Researcher: The target is the BAAT/Acyl-CoA thioester hydrolase C-terminal domain-containing protein: MAFEDLPAFPEFIDLDYFGEAVEFLKKQKQVKSTAIGVLGLSKGADLAISLATFWPGIRAAVSISGSGLNTFTPLRVKGLTIPAHPYDVTKVKIIGDSEIVDFSEFMADTSDPATWPCRIPAERSASKFLFLSGQDDRNWPSERFCQEAVQRLRESGRHVEFYSYPGAGHLLEPPYLPLCQASIHRAFNIIVVWGGEWKEHARAQEDAWQRILAFFRQHLSNPDVKSHL

The starting minibinder is: SKLSEKKKKLLQEALDKVEELDPEDDDPIPVVLVIFPSSRIDFVRDAFKNEGVEVVEDEDEDEDEMVGVFLFLDDEGRPLLFGVMPIPKKN

Folding the sequences together gives this model.
Amino acid sequence: MAFEDLPAFPEFIDLDYFGEAVEFLKKQKQVKSTAIGVLGLSKGADLAISLATFWPGIRAAVSISGSGLNTFTPLRVKGLTIPAHPYDVTKVKIIGDSEIVDFSEFMADTSDPATWPCRIPAERSASKFLFLSGQDDRNWPSERFCQEAVQRLRESGRHVEFYSYPGAGHLLEPPYLPLCQASIHRAFNIIVVWGGEWKEHARAQEDAWQRILAFFRQHLSNPDVKSHL
Amino acid sequence: SKLSEKKKKLLQEALDKVEELDPEDDDPIPVVLVIFPSSRIDFVRDAFKNEGVEVVEDEDEDEDEMVGVFLFLDDEGRPLLFGVMPIPKKN
């Protein structure tokens, strides 16, 4: 196999790269420095929520099919490390003899307090939060994980919105993309199941995207008029 | 510093394009950083192009596991332009 068929996960992810880009943009006259948001999909949601947590200039954060946890890879941010949520490769399911792989059960449960250090401490941030999940997510149990994060944020008095979509899979991407129930994972040369039912997933994509746009319009595009007048 | 001068130049290129889109409006605009698996970039790029969003990207970076995109938004909160900024393979 030509491309290094080693695991795709790096030893750690250093988020300061994106944080420095945010700080650079805040200094530019073209950018409204009070109107910076983040959005992440899947593992990208871990990074987006973490950015909003540790860079207070970020005012609005959206998680698509995320968890409120740091998954797969330890996260380094401003000299801190958030450990990766545990997983168990023995709970990966092989479907038939076609090497189709289902990861829906391989992430550890979040009820064990030993896993709680992997939580992104998003309640520290004054950011507004929006979480979106598909109930047919076959990559990880994003609805259940999001419910725990959302509850924590609400108990801390943070602004948080949560929408969970029956029949929607992991890849809740912009509308007009075809449903991708499975795809080849280049690092392992295997087929990974994402989930989703055709009609329900398409409805969820349209609704989720409209909510994302409205969320950013409400929290980023509204002028800070009183401070100027 | 984790952010190279090359990446700052890419961000500045995107900012210059924002000014070109509406040269009479010099009000500062919102920006959203979007982060997702790099395997999804072609699909995401095509979706935004189909909505008329201009794309600014650096073609000579190695692929990484994650990719960042900067979305600049209009008054309706809709994307005007995005720039692609891959994460270096080793931080």
């Amino acid at each position: 196999m030509a491309f290094e068929d080693l695991p795709a996960f790096p030893e750690f992810i250093d988020l300061d790269y994106f944080g420095e880009a945010v700080e650079f943009l805040k200094k530019q006259k073209q950018v409204k420095s009070t109107a910076i948001g983040v959005l992440g999909l899947s593992k990208g949601a871990d990074l987006a929520i973490s950015l909003a947590t540790f860079w207070p200039g970020i005012r609005a954060a959206v998680s698509i099919s995320g968890s409120g946890l740091n998954t797969f890879t330890p996260l380094r941010v401003k000299g801190l490390t958030i450990p990766a949520h545990p997983y168990d490769v023995t709970k990966v399911k092989i479907i038939g003899d076609s090497e189709i792989v289902d990861f829906s059960e391989f992430m550890a449960d979040t009820s064990d307090p030993a896993t709680w250090p992997c939580r992104i401490p998003a309640e520290r941030s004054a950011s507004k939060f929006l979480f979106l999940s598909g109930q047919d997510d076959r990559n990880w149990p994003s609805e259940r994980f999001c419910q725990e994060a959302v509850q924590r944020l609400r108990e801390s008095g943070r602004h948080v919105e949560f929408y969970s979509y029956p029949g929607a899979g992991h890849l809740l991407e912009p509308p007009y993309l075809p449903l991708c129930q499975a795809s080849i994972h280049r690092a392992f040369n295997i087929i990974v199941v994402w989930g989703g039912e055709w009609k329900e997933h398409a409805r969820a994509q349209e609704d989720a995207w409209q909510r994302i746009l409205a969320f950013f319009r409400q929290h980023l595009s509204n002028p800070d008029v009183k401070s100027h007048l | 510093s984790k952010l190279s001068e090359k990446k700052k130049k890419l961000l500045q290129e995107a900012l210059d394009k924002v000014e070109e889109l509406d040269p009479e409006d010099d009000d500062p605009i919102p920006v959203v950083l979007v982060i997702f698996p790099s395997s999804r970039i072609d699909f995401v790029r095509d979706a935004f192009k189909n909505e008329g969003v201009e794309v600014v990207e650096d073609e000579d970076e190695d692929e990484d596991e994650m990719v960042g995109v900067f979305l600049f938004l209009d008054d309706e909160g809709r994307p005007l332009l995005f720039g692609v900024m891959p994460i270096p393979k080793k931080n």

Modeller: All structures and binding outcomes here are computed predictions, not measurements.

Researcher: What does E to D at binder position 63 do?

Modeller: Predicted binding is unchanged. Neither acidic side chain makes steady contact with the target from this loop. The starting design remains our reference, which only an improved mutant replaces.

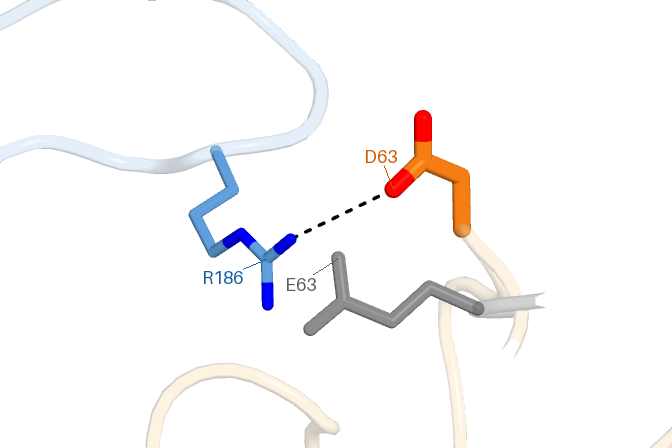
E to D at position 63 near target R186, with the old side chain gray, the new one orange and target residues blue. Dashes in these pictures mark polar contacts in a single prediction; the text follows the consensus of the predictions, so the two can differ.

Researcher: And E to D at position 51?

Modeller: It is predicted to be neutral. E51, in the binder's second helix, rests against target Y176. The shorter aspartate loses that contact, which seems dispensable.

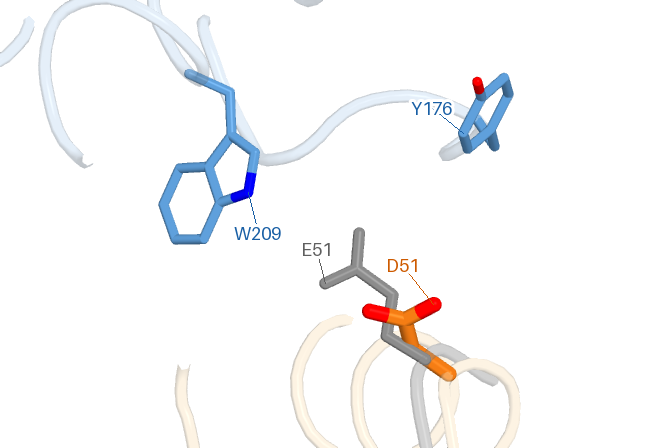
E to D at position 51, with target Y176 and W209.

Researcher: What about V to D at position 31?

Modeller: This mutant scores far below the reference. Binder V31, in the first strand, packs against target L25 and I36 while its backbone hydrogen-bonds to A35 and G37. Aspartate keeps only the G37 bond, and binder E19 and I29 lose their bonds to target Q30, though binder D16 gains one. Burying a charge among hydrophobic side chains probably disrupts the strand pairing.

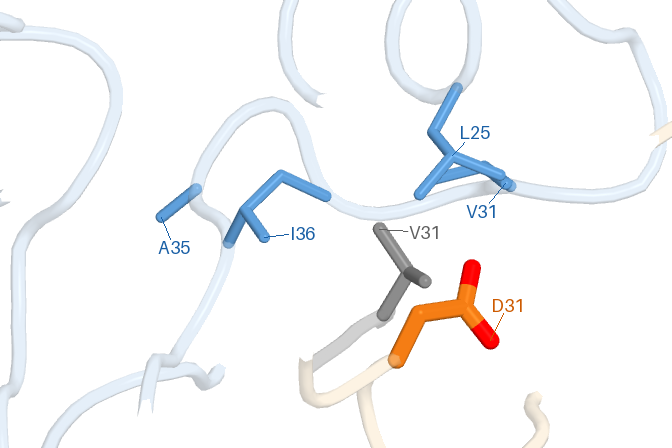
V to D at position 31, with target L25, V31, A35 and I36.

Researcher: How does G to L at position 83 fare?

Modeller: It is predicted to boost binding and becomes the reference. Neither residue at this fourth-strand position steadily touches the target, so leucine may act by filling space within the binder or stabilizing its sheet. Binder V31, L33 and F72 gain contacts with target V31, V38 and L25, respectively, while binder P30, V31 and M85 lose theirs with target L220, I36 and F18.

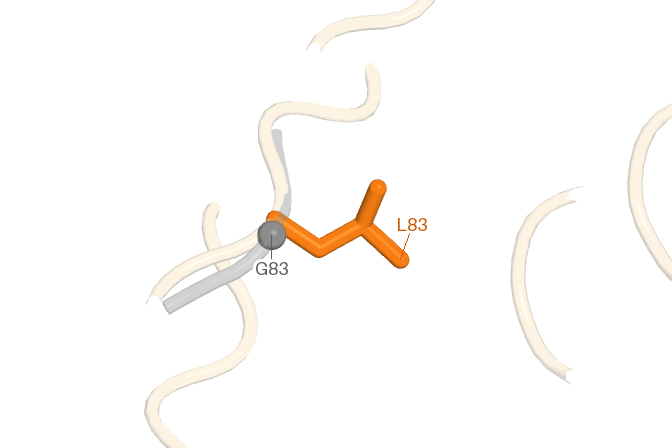
G to L at position 83, with no target residue close enough to draw.

Researcher: What happens with D to N at position 74?

Modeller: Predicted binding is unchanged. This loop residue has no lasting target contact with or without its charge, although binder L15 picks up target V31.

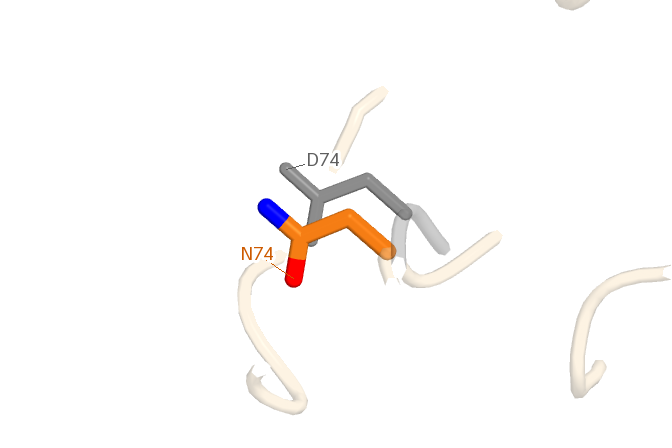
D to N at position 74, with no target residue nearby.

Researcher: And F to L at position 70?

Modeller: That is predicted to impair binding. From the binder's third strand, the ring reaches target F18, A21 and L25, whereas leucine reaches only L25. Binder L11 and L15 also lose packing on that target helix, despite gains at binder P30 and V31. The larger ring probably holds this hydrophobic cluster together.

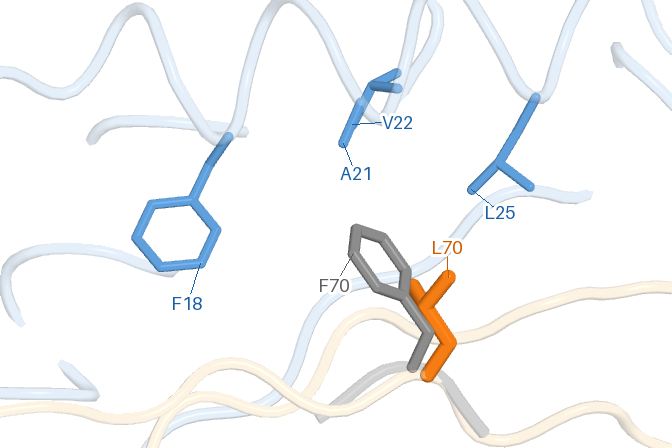
F to L at position 70, with target F18, A21, V22 and L25.

Researcher: What about V to M at position 31?

Modeller: It scores level with the reference. Methionine preserves the backbone bonds to target A35 and G37, and lies against target L25 and I36 instead of V31. The site apparently has room for a longer nonpolar side chain.

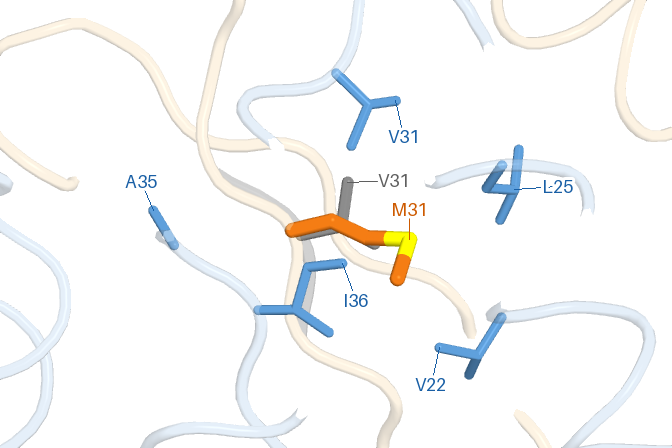
V to M at position 31, with target V22, L25, V31, A35 and I36.

Researcher: What does I to R at position 87 do?

Modeller: The mutation is predicted to be neutral. Arginine keeps this loop's contact with target F18 and adds Y17. Its long hydrocarbon stem may stand in for isoleucine.

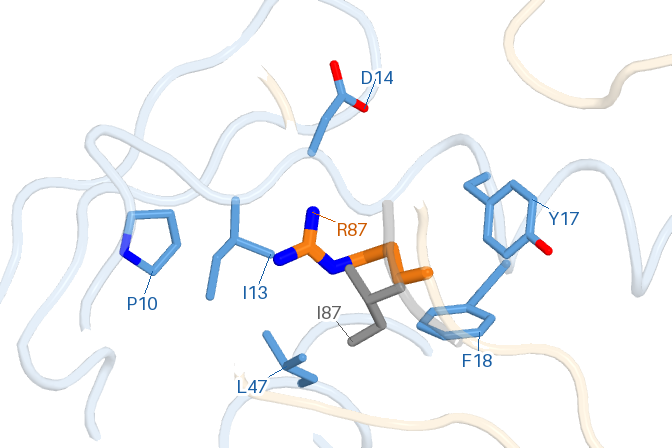
I to R at position 87, with target P10, I13, D14, Y17, F18 and L47.

Researcher: And V to L at position 31?

Modeller: Predicted binding is unchanged. Leucine retains the backbone bonds and the contact with target V31, adding target L25 and I36. Taken with methionine and aspartate, this suggests that nonpolar character matters more here than exact size.

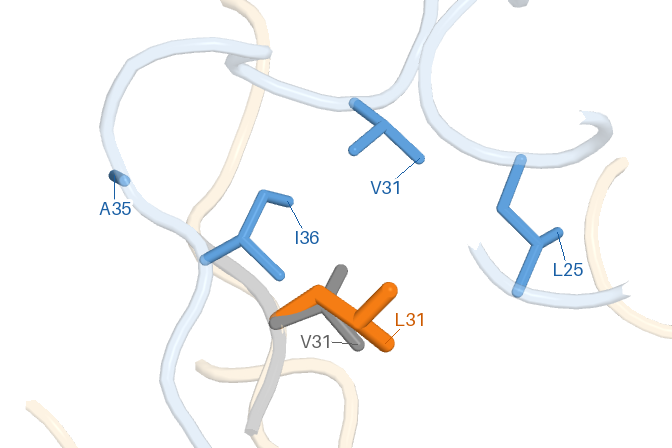
V to L at position 31, with target L25, V31, A35 and I36.

Researcher: How about E to Q at position 19?

Modeller: It scores about the same as the reference. E19, in the binder's first helix, hydrogen-bonds to target Q30, while glutamine makes no steady contact. That bond seems to contribute little, perhaps because water competes for it.

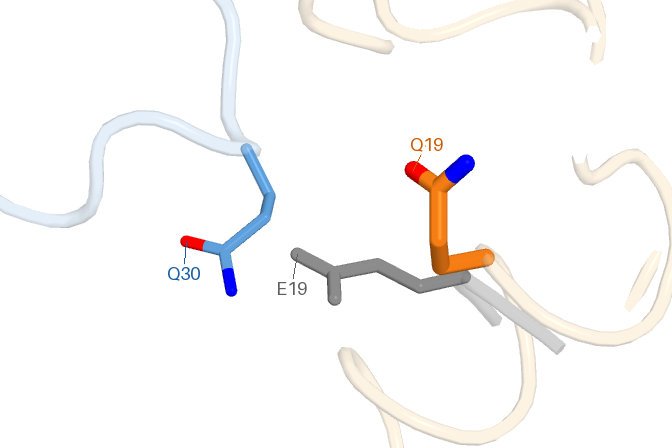
E to Q at position 19, with target Q30.

Researcher: And K to R at position 8?

Modeller: This is predicted to be neutral. Both long, positively charged side chains lie against target F24 from the first helix. Elsewhere, binder P37 loses touch with target L41 at no apparent cost.

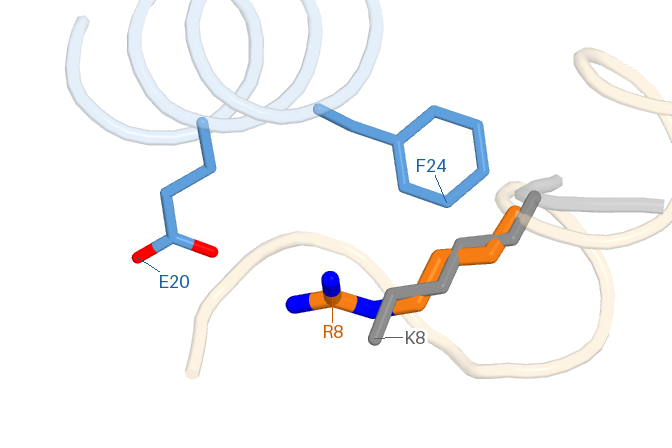
K to R at position 8, with target E20 and F24.

Researcher: What comes of E to T at position 19?

Modeller: Predicted binding stays the same. The shorter threonine only grazes target Q30, again suggesting that glutamate's hydrogen bond is optional.

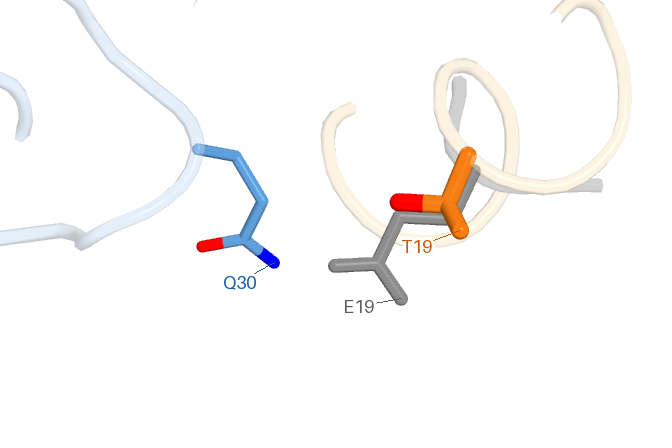
E to T at position 19, with target Q30.

Researcher: What about L to Q at position 15?

Modeller: Predicted binding is greatly reduced. L15, in the binder's first helix, nestles against target L25, Q28 and Q30. Glutamine retains only Q28, and binder L11 loses target A21. A polar amide is probably a poor cover for the hydrophobic patch around target L25.

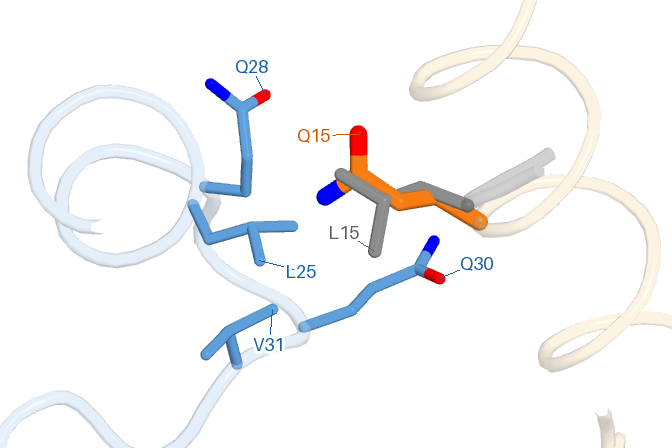
L to Q at position 15, with target L25, Q28, Q30 and V31.

Researcher: And F to V at position 43?

Modeller: The mutant scores on a par with the reference. Phenylalanine in the second helix merely brushes target L177, while valine settles against it, so the ring appears unnecessary.

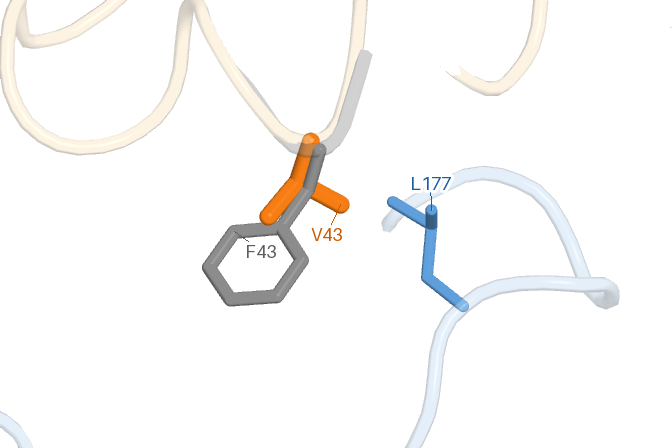
F to V at position 43, with target L177.

Researcher: How does F to Y at position 48 fare?

Modeller: It is predicted to be neutral, although the binder shifts on the target. This second-helix residue trades a glancing contact with target Y176 for one with L177. Binder I35, F36 and P37 lose their interactions with target L41, while binder E65 gains target P10.

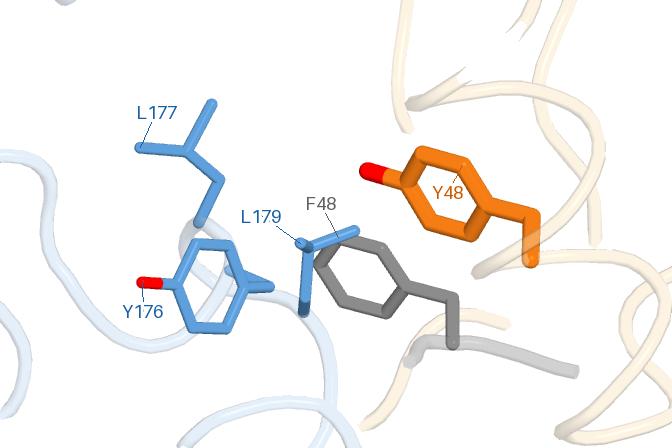
F to Y at position 48, with target Y176, L177 and L179.

Researcher: What does P to L at position 30 do?

Modeller: Predicted binding is unchanged. In the loop before the first strand, proline touches target A35, whereas leucine reaches T34 and L220. Binder I29 loses its backbone bond to target K32, so gains and losses may cancel.

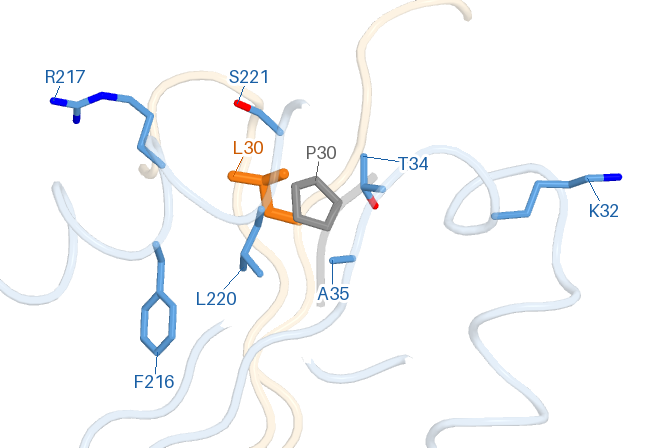
P to L at position 30, with target K32, T34, A35, F216, R217, L220 and S221.

Researcher: And P to D at position 37?

Modeller: This is predicted to improve binding, and the mutant becomes the reference. Proline, at the end of the first strand, touches target L41, while aspartate has no steady partner. Binder I35 and F43 gain target A48 and L179, respectively, and binder V32 and F36 lose target V38 and L41. Removing proline may relax the strand, but the contacts alone don't explain the gain.

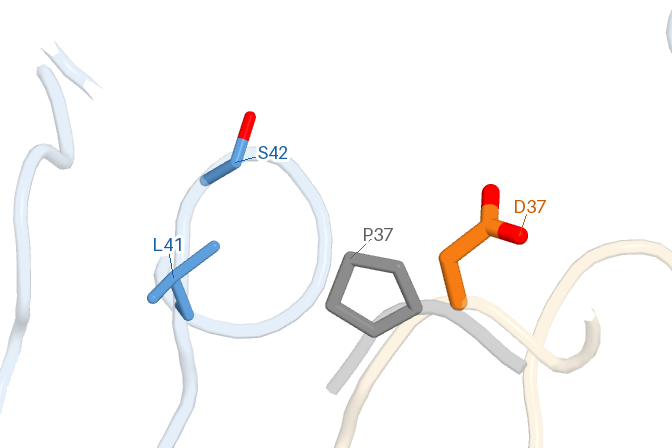
P to D at position 37, with target L41 and S42.

Researcher: What about L to K at position 73?

Modeller: It is predicted to diminish binding. Neither residue at this third-strand position steadily contacts the target, yet the pose shifts. Binder K7 loses target Y17 and binder L11 loses target A21 and L25, despite new contacts elsewhere. The charge may disturb internal packing that positions the first helix.

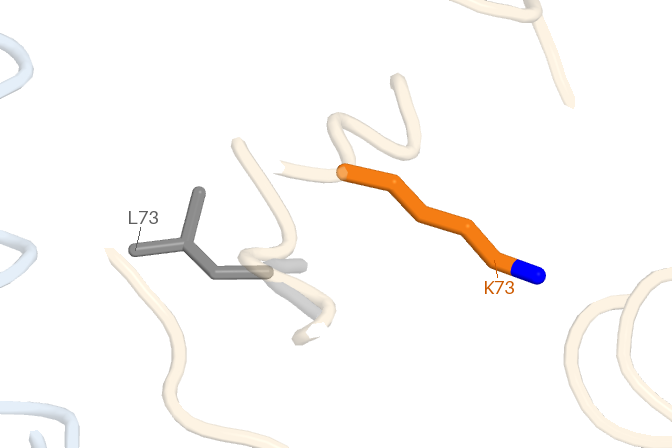
L to K at position 73, with the old binder laid onto the new pose and no target residue close enough to draw.

Researcher: Which design comes out best overall?

Modeller: The one carrying G to L at position 83 and P to D at position 37. It scores far above the start, and its interface is predicted with confidence. Its sequence is: SKLSEKKKKLLQEALDKVEELDPEDDDPIPVVLVIFDSSRIDFVRDAFKNEGVEVVEDEDEDEDEMVGVFLFLDDEGRPLLFLVMPIPKKN

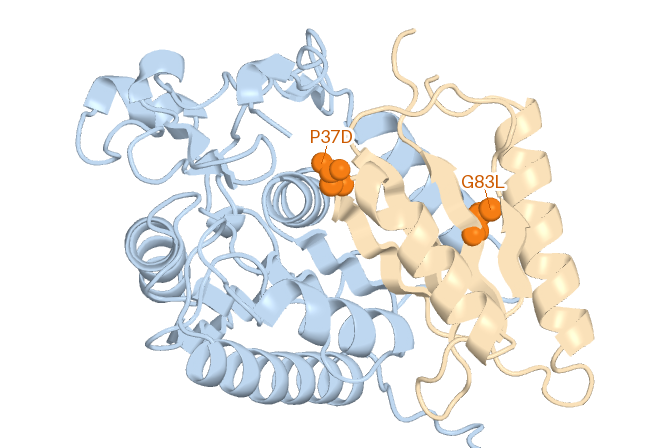
The final complex, with the target pale blue, the binder pale orange and the mutated side chains, L83 and D37, as orange spheres.

Researcher: So what does this target want from a binder?

Modeller: The predictions favor a strand that pairs with the target's sheet, flanked by hydrophobic packing. Binder V31, L33 and I35 make backbone bonds along target A35 to L41, and position 31 suits a nonpolar residue, whether valine, methionine or leucine. Binder L11, L15, F70 and F72 cover the helix around target L25, with leucine favored over glutamine at 15 and an aromatic ring over leucine at 70. The binder's N terminus also meets target D14, Y17 and E20, though no mutant tests its importance.

Away from direct contact, the predictions prefer leucine to glycine at 83 and aspartate to proline at 37, while positions 8, 19, 30, 43, 48, 51, 63, 74 and 87 tolerate the substitutions tried. They argue against lysine at 73 and, most strongly, against putting a charged or polar group into the hydrophobic patch at 31 or 15.